A binder at this site on bacterial archease faces a chemically mixed surface. Helices present acidic and basic side chains around an isoleucine, while the strands beside them offer backbone hydrogen-bonding groups and a tryptophan. The problem is to cover the nonpolar parts while giving any buried polar group a partner.

Target sequence: MIPYEFIEHTADIGIKVKGDSPQDVFIDAARGMFNIIADTRRIKPKEQIEITQEAQGYDELLRGWLSELLYQFSVSGIVFNEFSIQSLSPDAVKAIAWGERAPGQIKTEIKAVTYHELEFKQTKDGYEARVIFDV

Starting nanobody: QVQLVETGGGLVQPGGSLRLSCTASGFSVRTQPMTWYRQAPGKQRELVAVIGGNTDYTNYTDSVRGRFTISRDNTKNMVYLQMNSLKPEDTAVYYCNVRGGDSWGQGTQVTVSS

Folding the sequences together gives this model.
């Protein structure tokens, strides 16, 4: 008799975001991602970065937007909690993000923003998106 | 389409009060930090007040601190600037924007004069 058994397990975490505009969806998705990573309630907007991303379509652009923010967090340690979008089209985003270094506030490591079930769509009432993170 | 419409300016005597309003469309004021700027004749546009998007954070330039209050109504998608104890040096065109934004409304004129 084997003293252990295999358990099927899904380690991925996802967010579903609804908003009245693409800008709202992009910002709330970024906020959601960092709320998985850290407790952002104590983060002050002390440091800023500029973000520019290009892609084809809002879904790929959203993934690129979140992936660039995740990268900037990984290299700088800055937990972002405030965002301003200067311009947004289906093909490009230009934005500013603010936050501060907060190594003691980290909850969960996100390894990647995946393509799995990635969706950005216009609805009757606005826009919505789904993003799955590899944790 | 991002649009910002400023209202509520006017002529007021020194020591008076005004409340400016900013109606935003094309985005939600709750999601982004919002700012009031002003531009006096012959001067550069200067920051007056900031309110955070996700937080209750506010900040003001020194010359207005304690006299001006920025606030937001997310239900109406509006930002306000309550201006008390007005001085002649507050005379300017006032603009609202997202912080770091480059899309401007027409502004609203505030004139403080006896």
């Amino acid at each position: 008799m084997i003293p252990y058994e295999f358990i099927e397990h899904t380690a991925d975490i996802g967010i579903k975001v609804k908003g009245d505009s693409p800008q709202d969806v992009f910002i709330d998705a970024a906020r959601g991602m960092f709320n998985i990573i850290a407790d952002t309630r104590r983060i002050k907007p002390k440091e800023q970065i500029e973000i520019t991303q290009e892609a084809q379509g809002y879904d790929e652009l959203l993934r690129g937007w979140l992936s660039e923010l995740l990268y900037q967090f990984s290299v700088s340690g800055i937990v972002f909690n405030e965002f301003s979008i200067q311009s947004l089209s289906p093909d490009a985003v230009k934005a500013i993000a603010w936050g501060e270094r907060a190594p003691g506030q980290i909850k969960t490591e996100i390894k990647a923003v995946t393509y799995h079930e990635l969706e950005f769509k216009q609805t009757k009432d606005g826009y919505e998106a789904r993003v799955i993170f590899d944790v | 389409q991002v649009q910002l419409v400023e209202t509520g300016g006017g002529l007021v005597q020194p020591g008076g009060s005004l409340r400016l309003s900013c109606t935003a469309s094309g985005f939600s004021v709750r999601t982004q930090p919002m700012t009031w700027y002003r531009q006096a004749p012959g001067k550069q546009r200067e920051l007056v007040a900031v309110i955070g998007g996700n937080t209750d954070y506010t900040n003001y330039t020194d010359s207005v601190r304690g006299r001006f209050t920025i606030s937001r109504d997310n239900t109406k998608n509006m930002v306000y600037l309550q201006m008390n104890s007005l001085k002649p040096e507050d005379t300017a065109v006032y603009y609202c924007n997202v912080r770091g934004g480059d899309s401007w409304g027409q502004g609203t004129q505030v004139t403080v004069s006896s």

Numbering runs sequentially along each chain, not by an antibody scheme. All structures and binding effects here are predicted from modelled interfaces, not measured.

At the start, the binder's CDR1 loop spans the target's helical residues D24, I27, D28 and R31 and its strand residues S84 and I85. CDR2 meets target R31 and E82, and CDR3 meets S84, Q86 and W98. Each mutant is built on the running best, initially this design, and compared with it.

Is binding predicted to be lost with T to E at position 31? Yes, it declines sharply, and the mutant has no reliable pose. The binder's T31 in CDR1 hydrogen-bonds to target D24, rests against D24 and I27, and bonds through its backbone to target R31. Glutamate probably brings a long, negatively charged side chain too close to the target's acidic D24 and D28.

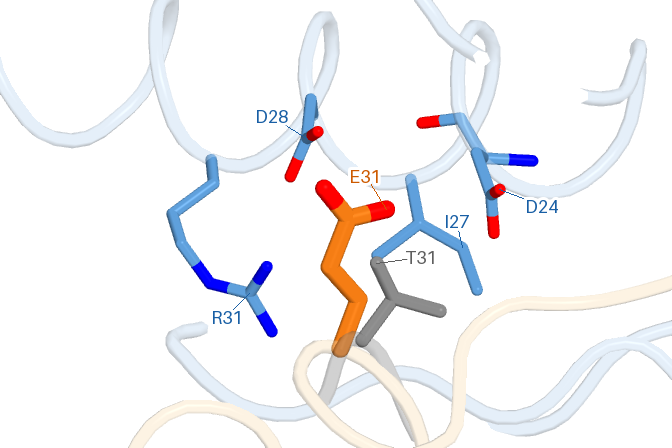
T to E at position 31, overlaid on the earlier pose near target D24, I27, D28 and R31, with the old side chain gray, the new one orange and target residues blue. Throughout, dashed lines are the polar contacts of just the one model drawn; the discussion ignores those that don't recur across predictions.

How would Q to I at position 32, with R to V at position 99, change the interaction? They are predicted to weaken it greatly, leaving no dependable pose. Binder Q32 lies against target I27 and S84 and hydrogen-bonds to the backbone of I85. Binder R99, in CDR3, lies against target W98 and bonds through its backbone to S84. Isoleucine has no polar side chain and valine has little reach, so either could be responsible.

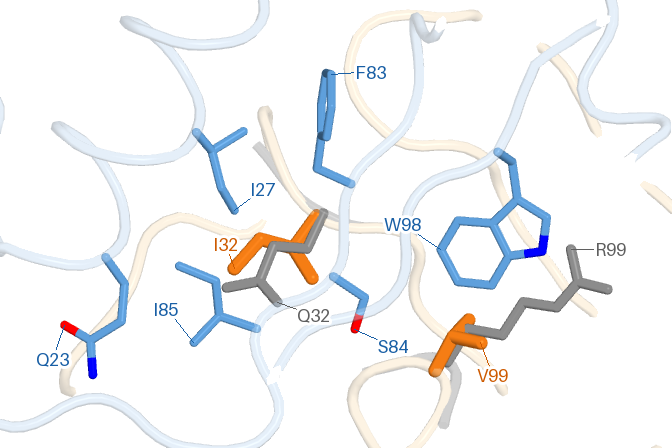
Q to I at position 32 and R to V at position 99, overlaid on the earlier pose near target I27, S84, I85 and W98.

If the binder carried T to G at position 55 and R to W at position 99, would its predicted binding get stronger? Yes, it would, and this mutant becomes the running best. In CDR2, T55 only grazes target E82, and glycine makes no lasting contact. Binder W99 keeps the backbone bond to target S84 and the contact with W98, and also reaches P45. A broad aromatic ring plausibly suits these nonpolar rings, though the two mutations share the credit. The gain comes even as binder S28 loses its hydrogen bonds to target D24.

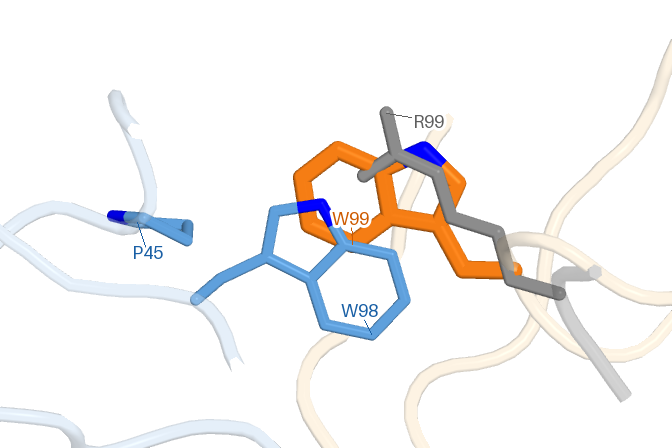
R to W at position 99, with target P45 and W98.

What binding outcome is expected from S to R at position 28 with P to S at position 33? Binding is likely much impaired relative to the running best. Where S28 only brushes target D24, arginine touches D20 and D24, forming a salt bridge with the first and a backbone bond with the second. Binder S33 trades proline's packing against target E82 and W98 for hydrogen bonds to E82, F83 and S84, while binder N54 loses contact with target R31. The new polar contacts may not make up for the lost packing and proline's stiffening of CDR1.

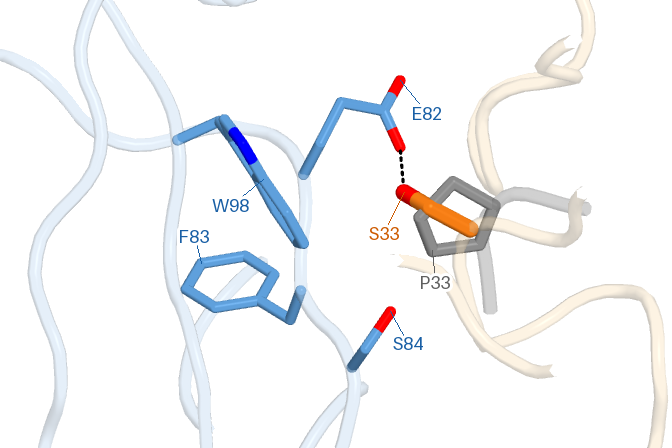
P to S at position 33, with target E82, F83, S84 and W98.

Is binding predicted to be lost with T to N at position 31 and W to F at position 99? Yes, it falls steeply. Binder N31 keeps most of threonine's contacts and adds a hydrogen bond to target D28, but no longer packs against D24. F99 still meets target S84 and W98, but touches I96 instead of P45. Binder S28 and N54 also gain hydrogen bonds. A poorer fit at either mutated position could outweigh these additions.

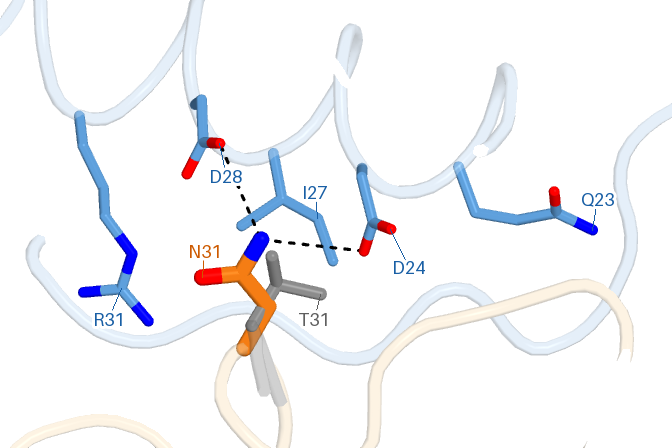
T to N at position 31, with target D24, I27, D28 and R31.

How would R to G at position 30, with G to R at position 100, change the interaction? The prediction is a severe weakening, with no trustworthy pose. Glycine removes the salt bridges from binder R30 to target D24 and D28. Arginine adds bulk in CDR3 where G100 skims target Q86, I96 and W98. Lost charge pairing and crowding are both plausible causes.

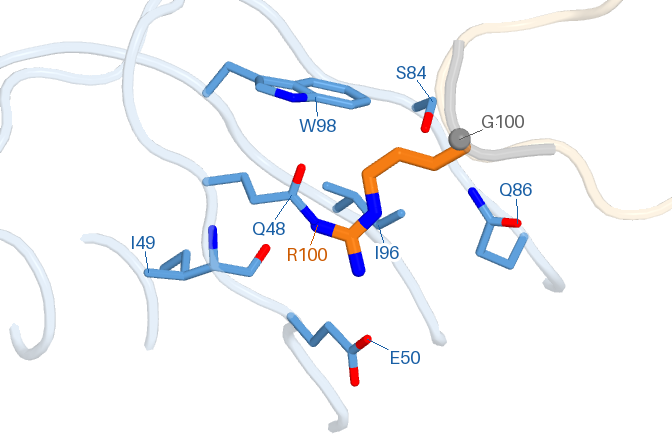
G to R at position 100, overlaid on the earlier pose near target Q86, I96 and W98.

If the binder carried N to S at position 54, would its predicted binding get stronger? No, it would stay about the same, so N54 is kept. Asparagine in CDR2 rests against target R31, whereas the shorter serine only grazes R31 and E82. Binder S28 regains a hydrogen bond to target D24. Asparagine's contact seems to contribute little.

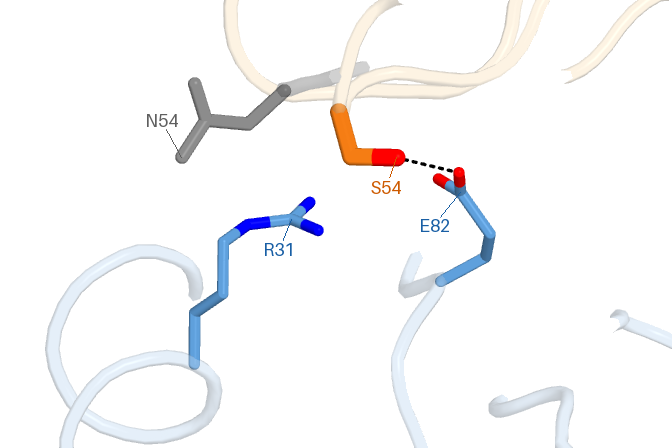
N to S at position 54, with target R31 and E82.

What binding outcome is expected from F to V at position 27? Binding is likely improved, and this mutant becomes the running best. Binder F27 makes only glancing contact with target Q23, and valine has no persistent contact at all. The contacts do not explain the gain, though a smaller side chain might let CDR1 settle differently.

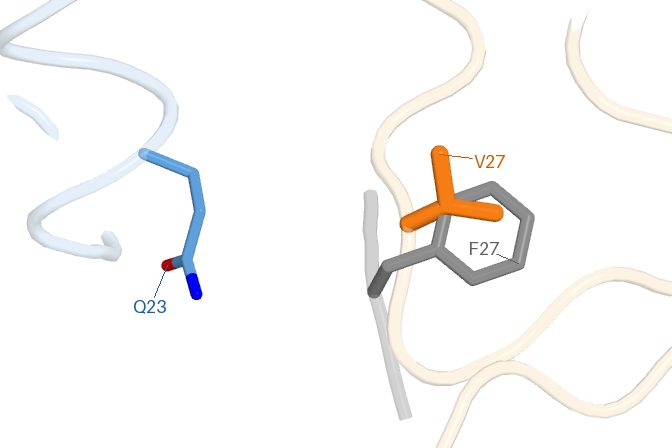
F to V at position 27, with target Q23.

Is binding predicted to be lost with P to V at position 33? Yes, it drops a long way. Valine still touches target W98 and gains a backbone bond with F83, but loses proline's contact with E82. Binder W99 also gains a backbone bond to target Q86 and loses contact with P45. Since a nonpolar replacement fares badly, as the serine-containing mutant does, proline's ring shape and backbone restraint probably matter.

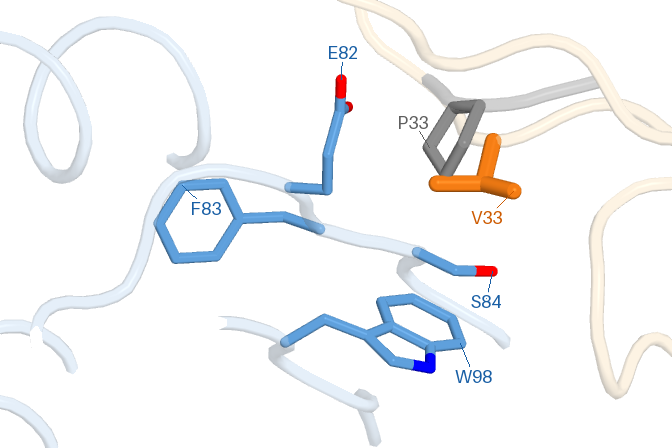
P to V at position 33, with target E82, F83, S84 and W98.

How would T to S at position 31, with Y to T at position 57, change the interaction? They are expected to weaken it greatly. Serine keeps the bonds to target D24 and R31 and the contact with I27, but, lacking threonine's methyl group, no longer packs against D24. In CDR2, Y57 rests against target P45, while threonine makes no lasting contact. Binder G53 gains a backbone bond to target R31, but P33 pulls away from E82 and W98. Lost packing is a likely cause, though it cannot be assigned to one mutation.

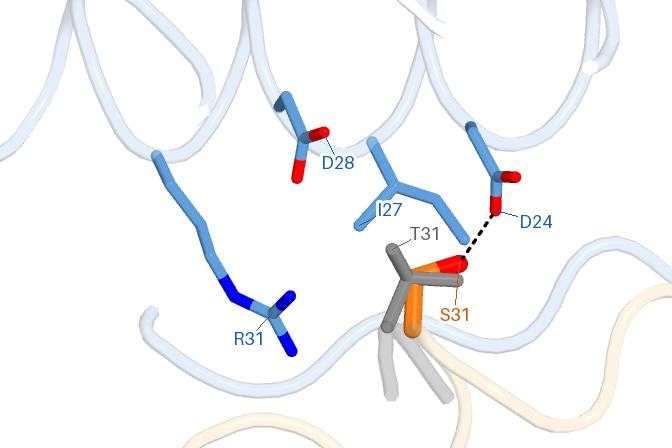
T to S at position 31, with target D24, I27, D28 and R31.

If the binder carried N to S at position 54, now alongside V27, would its predicted binding get stronger? No, it would again stay about the same, and the running best stands. Here N54 both touches target R31 and bonds through its backbone to E82, while serine only brushes them. Neither asparagine contact appears essential.

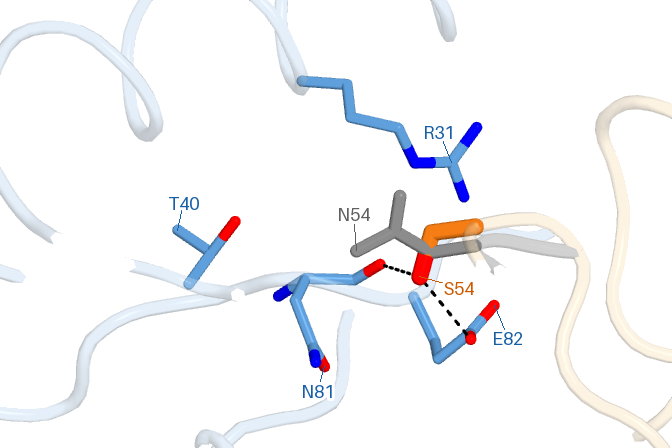
N to S at position 54, with target R31, T40, N81 and E82.

What binding outcome is expected from G to K at position 53 with Y to E at position 57? Binding is likely much impaired, and no convincing pose emerges. Binder G53 bonds through its backbone to target E82. Lysine could in principle pair with that acid, but may be too long for the space or be repelled by target R31. Glutamate meanwhile replaces the aromatic ring against target P45 with a charge, so either mutation could do the damage.

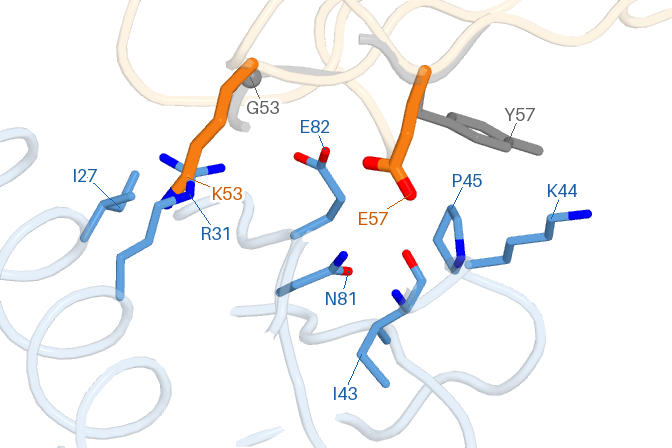
G to K at position 53 and Y to E at position 57, overlaid on the earlier pose near target R31, P45 and E82.

Is binding predicted to be lost with N to H at position 54? No, it is roughly preserved, and the running best is unchanged. Histidine stays against target R31 and hydrogen-bonds to it, but the backbone bond to E82 disappears. This looks like an even exchange at a tolerant position.

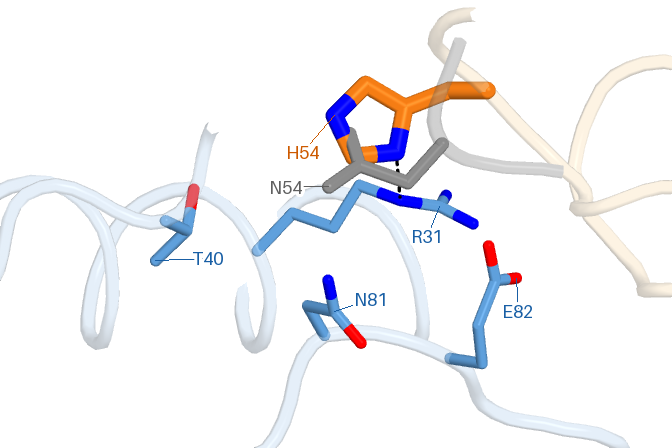
N to H at position 54, with target R31, T40, N81 and E82.

How would N to I at position 54, with W to R at position 99, change the interaction? They are predicted to weaken it. Isoleucine keeps the contact with target R31 but not the backbone bond to E82. Arginine still meets target S84 and W98 but gives up P45, and binder P33 loses contact with E82. This fits a preference for tryptophan at position 99, although isoleucine may share the blame.

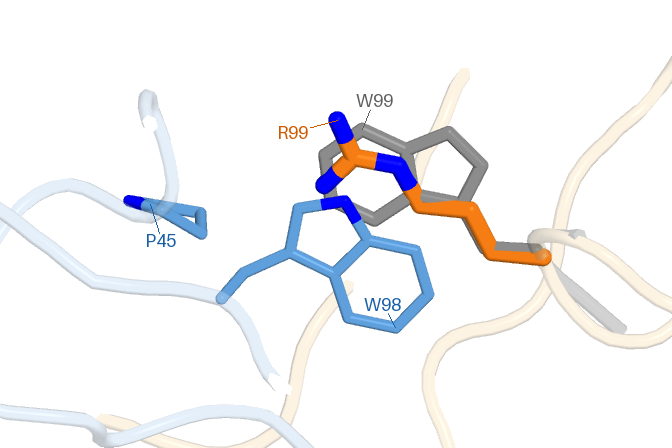
W to R at position 99, with target P45 and W98.

If the binder carried G to S at position 53 and N to Y at position 54, would its predicted binding get stronger? Yes, it would, and this mutant becomes the running best. Both positions keep their backbone bonds to target E82. The small hydroxyl of S53 adds hydrogen bonds to target R31 and E82, and Y54 extends the packing from R31 to T40 and R41. Tyrosine's flat ring is well suited to lying along arginine side chains. Together these gains seem to outweigh the loss of binder T31's backbone bond to target R31, but neither mutation is tested alone.

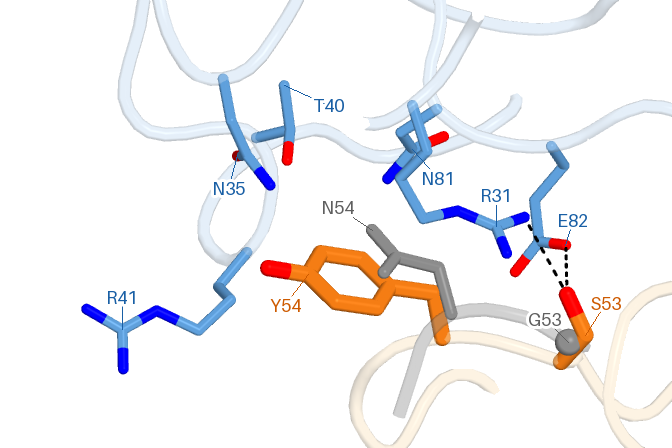
G to S at position 53 and N to Y at position 54, with target R31, T40, R41 and E82.

What binding outcome is expected from G to F at position 52? Binding is likely impaired, so glycine stays. Binder G52 in CDR2 hardly meets target E82, whereas phenylalanine presses against P45, E82 and W98. Binder T31 regains its backbone bond to target R31, P33 gains contact with S84, and Y54 with N81. However, Y54 loses target R41 and W99 loses P45. The new ring appears to displace neighbors that were already well placed.

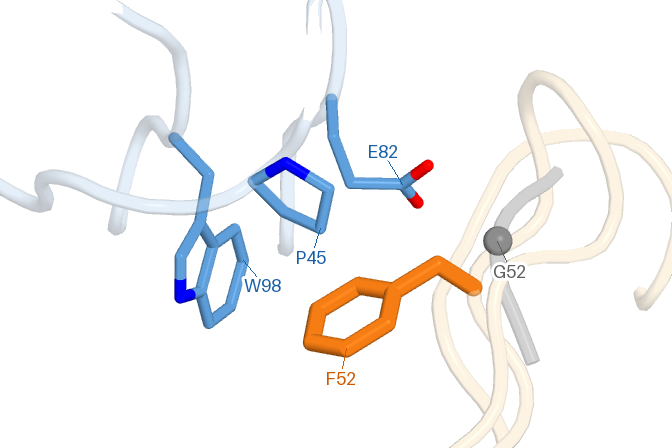
G to F at position 52, with target P45, E82 and W98.

The best design overall carries F to V at position 27, G to S at position 53, N to Y at position 54, T to G at position 55 and R to W at position 99. It is predicted to bind far better than the starting nanobody, with a confidently modelled interface.

Final nanobody: QVQLVETGGGLVQPGGSLRLSCTASGVSVRTQPMTWYRQAPGKQRELVAVIGSYGDYTNYTDSVRGRFTISRDNTKNMVYLQMNSLKPEDTAVYYCNVWGGDSWGQGTQVTVSS

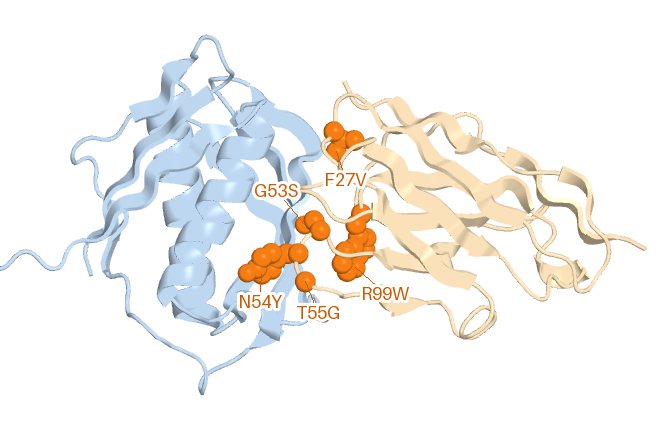
The whole final complex, with the target pale blue, the binder pale orange and the side chains that differ from the start as orange spheres.

Against this target, the predictions favor a CDR1 with positively charged R30 facing target D24 and D28, compact and polar T31 against D24 and I27, Q32 bonding to the I85 backbone, and rigid P33 against E82 and W98. In CDR2, they favor small, polar S53 between target R31 and E82, together with aromatic Y54 along R31, T40 and R41. Binder Y57 and W99 supply aromatic cover for target P45, with W99 also covering W98, while the backbones of W99 and G100 bond to S84 and Q86. Valine is preferred to phenylalanine at position 27, and glycine at position 55 accompanies a gain. Of these preferences, only those at positions 27, 31 and 33 are supported by single mutations.

The predictions argue against an acid at position 31, replacing P33, and a bulky ring at position 52. On the weaker evidence of paired mutations, they also discourage long, charged side chains at positions 53 and 100 and the removal of the aromatic rings at 57 and 99. Extra hydrogen bonds or contacts tend not to help when they come at the cost of the packing around target P45, E82 and W98.